Client: A tyrosine is the only aromatic residue in this site on a DUF2089 domain-containing protein from Bacillota.

The target sequence: MNKNEVPAWVLSLELDEIEFIKKFILSSGSLKELAKGYNVSYPTVRIRVDRIIQKIELNSKAENEPFIAYIKQMAIEDRISIDDAKRIIDKYRQERSNT

The starting 94-residue minibinder: DSKLSSSQRRRVRSALRRTFREGGGDSEDLADVVEEIVEEAEKEDDNELVVEALEAMIETFEELLEENDDAADDINEAIRFVNRLLLRYQLRLL

Consultant: That tyrosine, target Y42, meets the binder's second helix, while the binder's fourth helix covers most of the remaining site. All structures and binding outcomes here are computed, not measured in an assay.

Client: In helix 4, binder R88 forms salt bridges with target D50 and E57 and rests against Q54. Is R88K expected to increase affinity?

Consultant: No, a decrease is expected. Lysine keeps the Q54 contact but loses the bridges, probably because it lacks arginine's reach and broad charged tip.

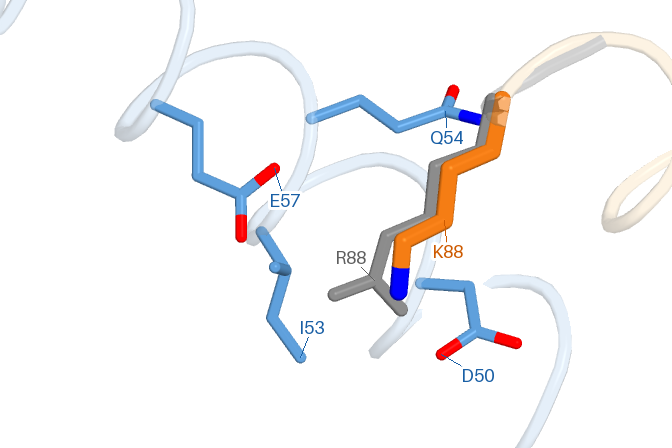
R88K, with the old side chain gray, the new one orange, and target D50, Q54 and E57 blue. These views use one predicted model apiece and draw its polar contacts as dashes; the text goes by what most predictions agree on, which may be fewer bonds.

Client: Binder E28 touches target Y42 and pairs with K32, while terminal L94 lies against target A85, K86 and I89. E28L and L94A, plus R88M: good idea or bad?

Consultant: Bad idea; predicted binding drops sharply. No reliable bound arrangement emerges. Lost charge pairs and reduced nonpolar contact could both contribute.

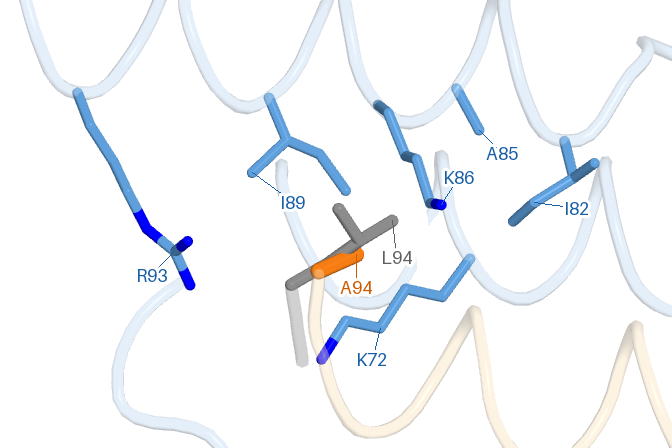
L94A beside target A85, K86, I89 and R93.

Client: Binder F81 covers target R46 and I47, and L91 nestles among target K72, I76 and I82. Would F81N and L91W, with E28L, strengthen the grip?

Consultant: No, the modelled grip is far weaker, and the binder's placement is uncertain. Asparagine may cover too little and tryptophan may crowd its niche, but neither is isolated.

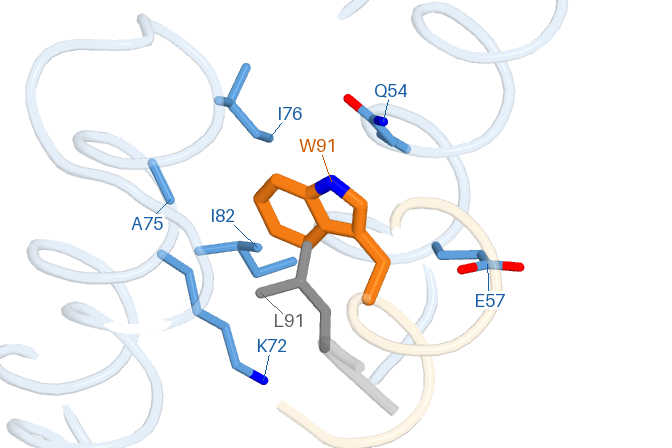
L91W among target K72, I76 and I82.

Client: Binder Q90 leans on target I82. With Q90D, does the binder become less sticky?

Consultant: Yes, it is predicted to be less sticky. Aspartate still touches I82, but binder R88 loses target E57 and binder L94 loses target A85. Negative charge may sit poorly near I82's acidic neighbours.

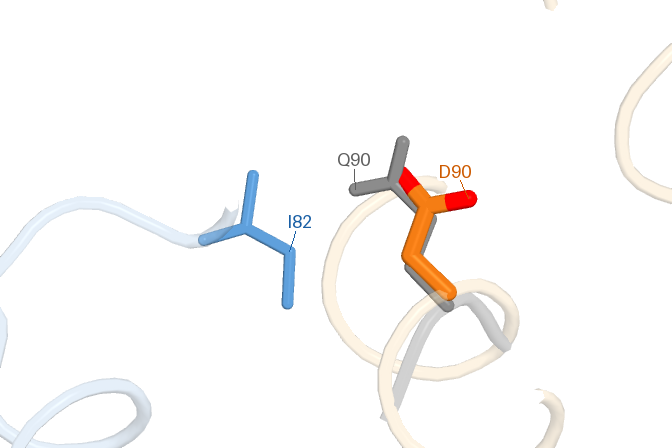
Q90D next to target I82.

Client: Binder S27 touches target P43, and L85 grazes target D50. Binder R84 contacts target I47 and D50, hydrogen-bonds to Q54 and the I76 backbone, and pairs with D78. Does binding rise after S27G, R84K and L85I?

Consultant: No, computed binding falls steeply. Glycine lets go of P43, lysine keeps D78 but nears positive target R51, and isoleucine meets target R46. Helix 2 loses contacts with target K32, Y42 and R46, which may explain the fall.

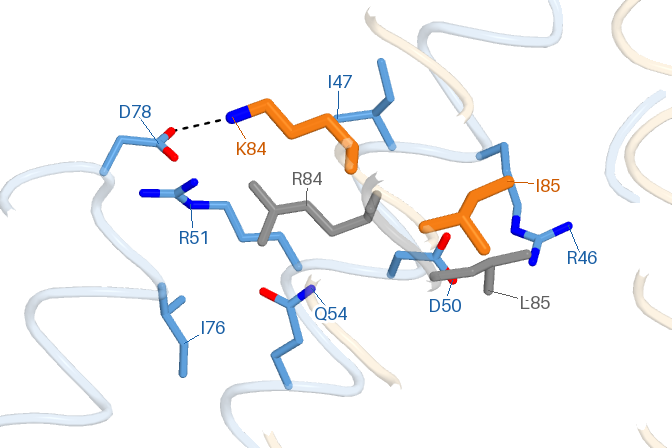
R84K and L85I with target R46, I47, R51 and D78.

Client: In helix 2, binder E35 lies against target R46. Is the E35Q candidate worse than the start, still the best design so far?

Consultant: No, it is predicted to be better, and E35Q carries forward. Glutamine keeps the contact, and binder D32 gains a hydrogen bond to target Y42. The glutamate has no salt bridge to lose, and removing its charge may help this acidic helix settle.

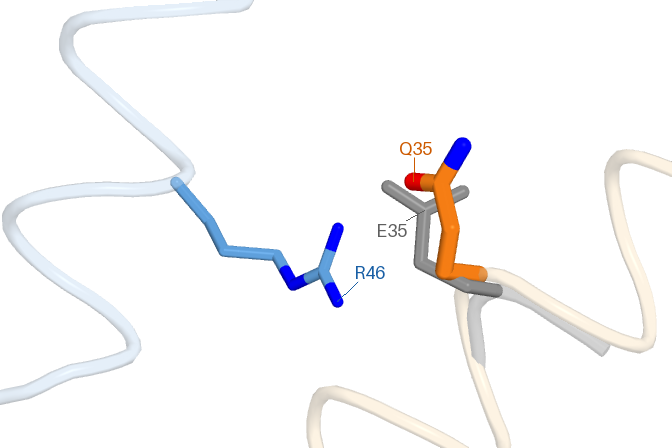
E35Q beside target R46.

Client: Binder R84 now touches target I47, D50, I76 and D78, close to R51. Is R84A expected to increase affinity?

Consultant: No, little change is expected, so arginine stays. Alanine keeps only I47, while binder L91 gains target A75. Relief from R51's repulsion and alanine's preference for helices may offset the lost bonds.

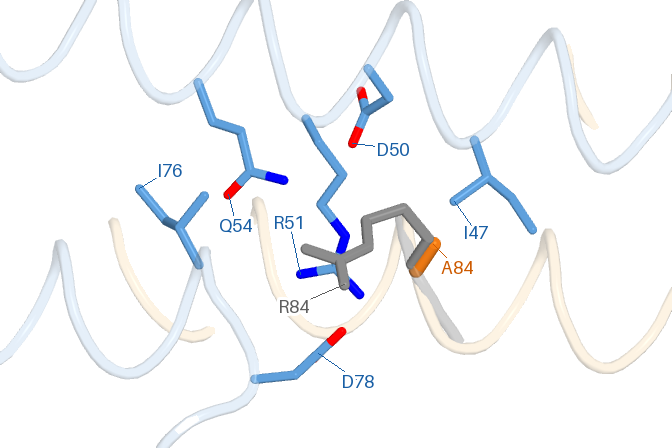
R84A with target I47, R51 and D78.

Client: Back to binder Q90, against target I82. Is Q90R a good or bad idea?

Consultant: Neither, really. Predicted binding holds steady, and the mutation is set aside. Arginine also touches I82, presumably through its nonpolar stem.

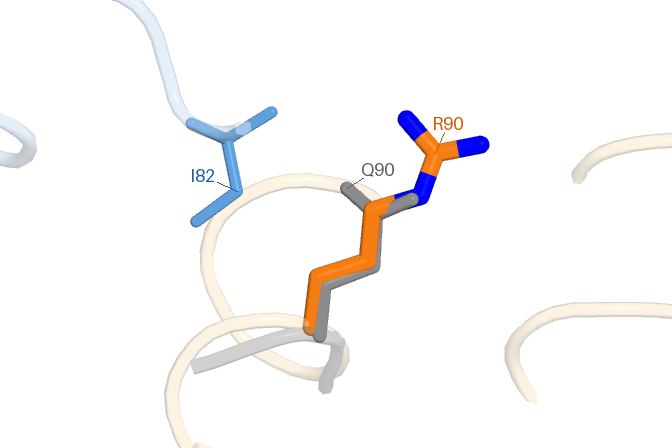
Q90R beside target I82.

Client: Would Q35N, R84E and Q90D, at the contacts with target R46, D78 and I82 respectively, strengthen the grip?

Consultant: No, the predicted grip weakens greatly. R46 and I82 stay in contact, and glutamate pairs with target R51 but sits near negative D50. Binder R88 loses target E57, as with Q90D alone, so the added acids may share the blame.

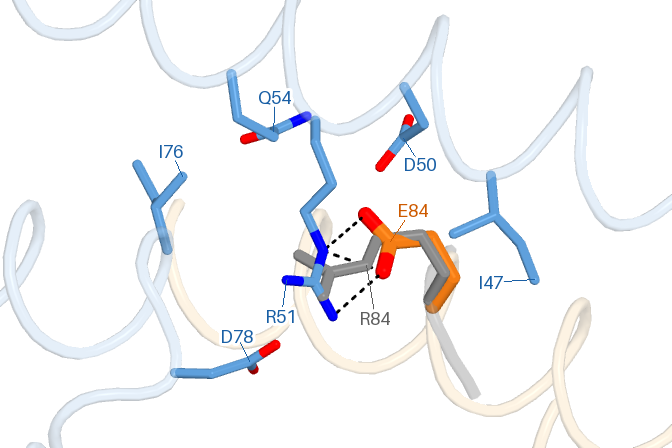
R84E among target D50, R51 and D78.

Client: Binder E77 hydrogen-bonds to target S41 and touches P43. Does E77Q make the binder less sticky?

Consultant: No, it is modelled as about equally sticky, and E77 stays. Glutamine makes the same contacts, suggesting that they need no charge.

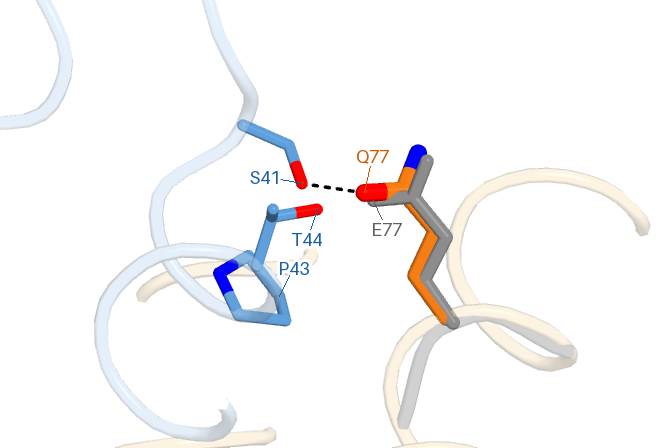
E77Q with target S41, P43 and T44.

Client: Binder R80 rests on target I47, L85 skims target D50, and R88 bridges target D50 and E57. Does binding rise after R80L, L85M and R88Q?

Consultant: No, it is predicted to fall a long way. Leucine and methionine hardly reach the target, glutamine retains only target Q54, and helix 2 sheds contacts. Losing the bridges probably matters, as with R88K.

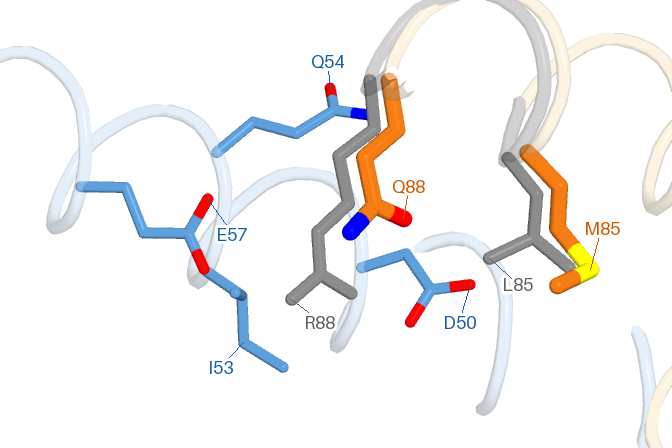
R88Q and L85M near target D50, Q54 and E57.

Client: Binder A78 has no lasting target contact, Q90 touches target I82, and R92 pairs with target E57. Is a candidate with A78V, Q90R and R92Y worse than the best design so far?

Consultant: No, its predicted binding is better, and all three join E35Q. Valine brushes target P43, arginine keeps I82, and tyrosine hydrogen-bonds to E57, though binder L91 loses its backbone bond to target K72. Q90R alone is neutral, which hints at the other mutations, but the contacts don't settle the credit.

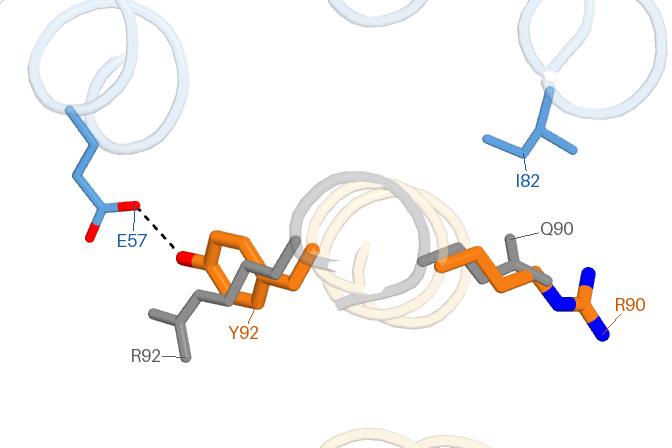
R92Y and Q90R with target E57 and I82.

Client: Binder Q35 and F81 meet target R46, F81 also covers I47, and R84 bonds to target Q54, I76 and D78. With Q35H, F81L and R84I, is the binder less sticky?

Consultant: Yes, far less in the prediction. Histidine hydrogen-bonds to R46 and leucine keeps phenylalanine's partners, but isoleucine loses I76 and D78, and binder R80 loses target T44. A smaller surface at 81 and branching near the backbone at 84 may both hurt.

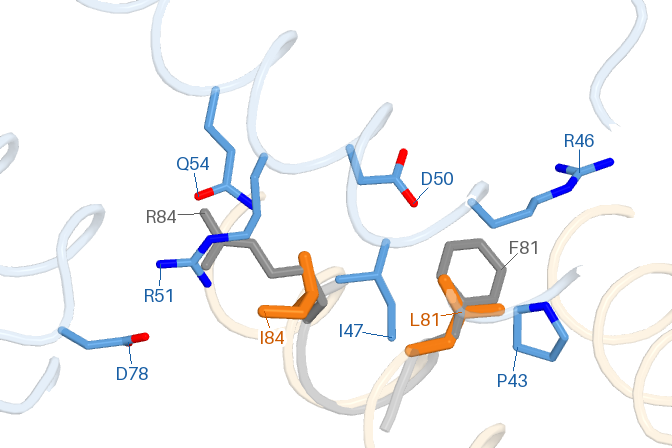
R84I and F81L against target R46, I47 and R51.

Client: Binder R80 and Y92 hydrogen-bond to target T44 and E57 respectively, and R84 pairs with target D78. Are R80W, R84D and Y92H a good idea?

Consultant: A bad one; computed binding drops. Histidine keeps E57, but tryptophan only grazes target I47, and aspartate pairs with target R51 while facing negative D50. That repulsion and the missing T44 bond are plausible causes.

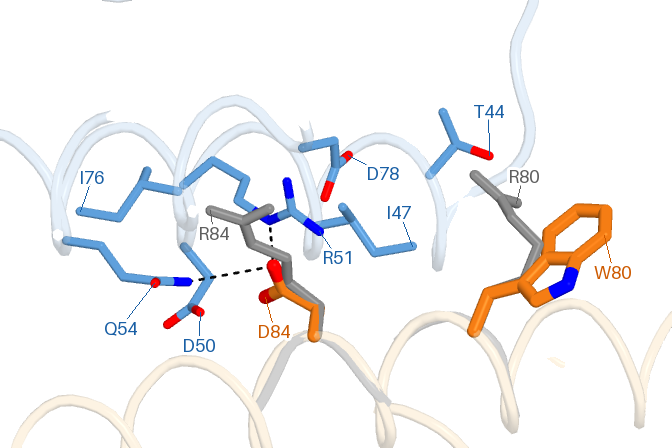
R84D and R80W with target T44, I47, D50 and R51.

Client: Would R84T alone, replacing the arginine that reaches target I76 and D78, strengthen the grip?

Consultant: No, a weaker grip is expected. Threonine touches target I47, D50, R51 and Q54 but misses I76 and D78, and binder R80 loses target T44. Since alanine is tolerated in an earlier design, threonine's poorer fit in a helix may matter more than its reach.

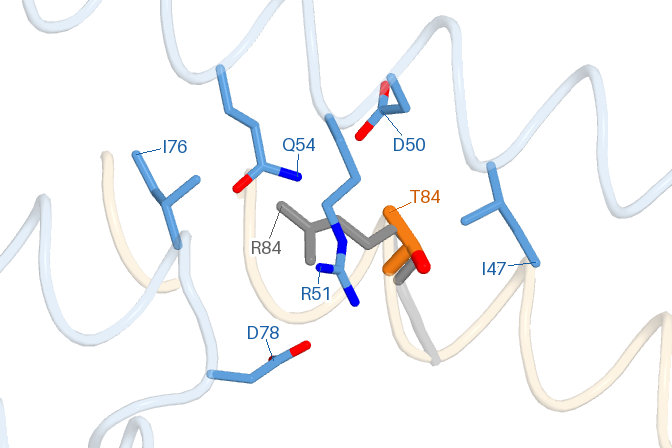
R84T among target I47, D50, R51 and Q54.

Client: Binder R80 contacts target T44 and I47, and R90 touches target I82. Does binding rise when R80G and R90Q accompany R84T?

Consultant: No, predicted binding falls. Glutamine keeps I82 and threonine sits as before, while glycine loses T44 and scarcely meets I47. Glycine and threonine may also loosen the helix.

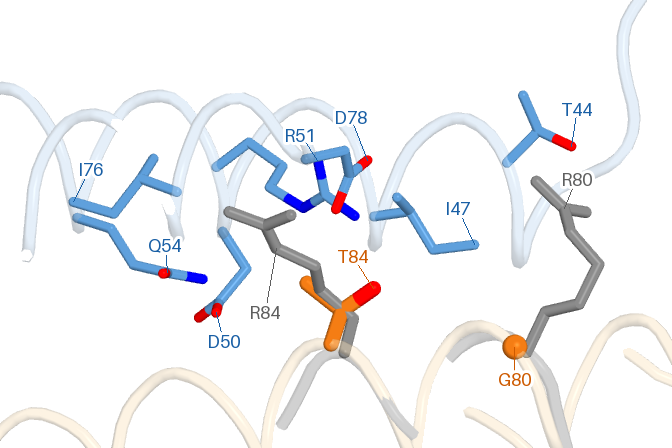
R84T and R80G near target T44, I47 and D78.

Client: Binder E28 pairs with target K32, Q35 touches target R46, and L91 fits among target K72, I76 and I82. Is a candidate with E28D, Q35R and L91Y worse than the best design so far?

Consultant: Yes, it is predicted to be far worse, with no dependable structure for the complex. A shortened acid, a positive charge facing R46 and an oversized ring are all suspects.

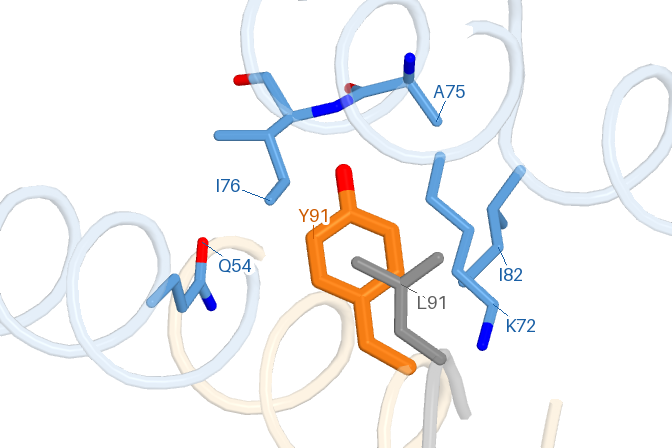
L91Y among target K72, I76 and I82.

Client: Binder R84 lies across target I47, D50 and R51. Is R84P expected to increase affinity?

Consultant: No, a large decrease is expected, and the binder finds no convincing position. Proline lacks the backbone hydrogen a helix needs and probably disrupts helix 4.

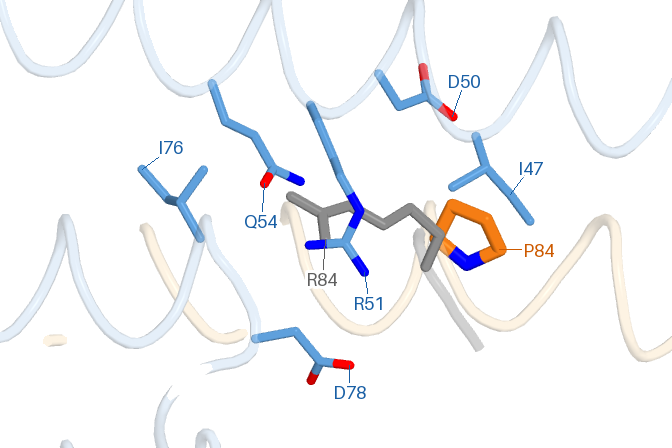
R84P beside target I47, D50 and R51.

Client: Which design comes out best overall?

Consultant: The one carrying E35Q, A78V, Q90R and R92Y. It is predicted to bind far better than the start, with a confidently modelled interface.

Its sequence: DSKLSSSQRRRVRSALRRTFREGGGDSEDLADVVQEIVEEAEKEDDNELVVEALEAMIETFEELLEENDDAADDINEVIRFVNRLLLRYRLYLL

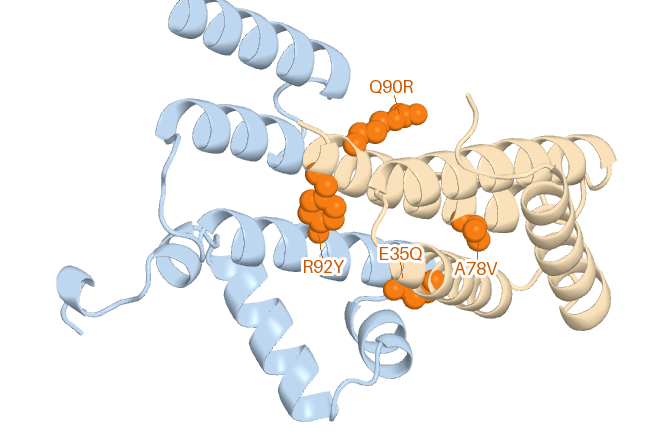
The whole final complex, with the target pale blue, the binder pale orange, and side chains that differ from the start as orange spheres.

Client: What does this target want from a binder?

Consultant: The predictions favor an unbroken helix 4 with arginine at 88 to span target D50 and E57. They favor keeping binder R80 by target T44, F81 over target R46 and I47, and leucines at 87, 91 and 94 along the nonpolar patch around target I76, I82 and I89, though that rests on contacts and combined mutations. Binder V78 and Y92 are supported only as a set with R90.

On helix 2, they favor neutral glutamine at 35 against target R46, with acidic E28 and D32 retained for target K32 and R46. Binder position 77 accepts glutamate or glutamine, 84 arginine or alanine, and 90 glutamine or arginine. They argue against lysine at 88, aspartate at 90, threonine or proline at 84 and, less certainly, large aromatic rings at 91.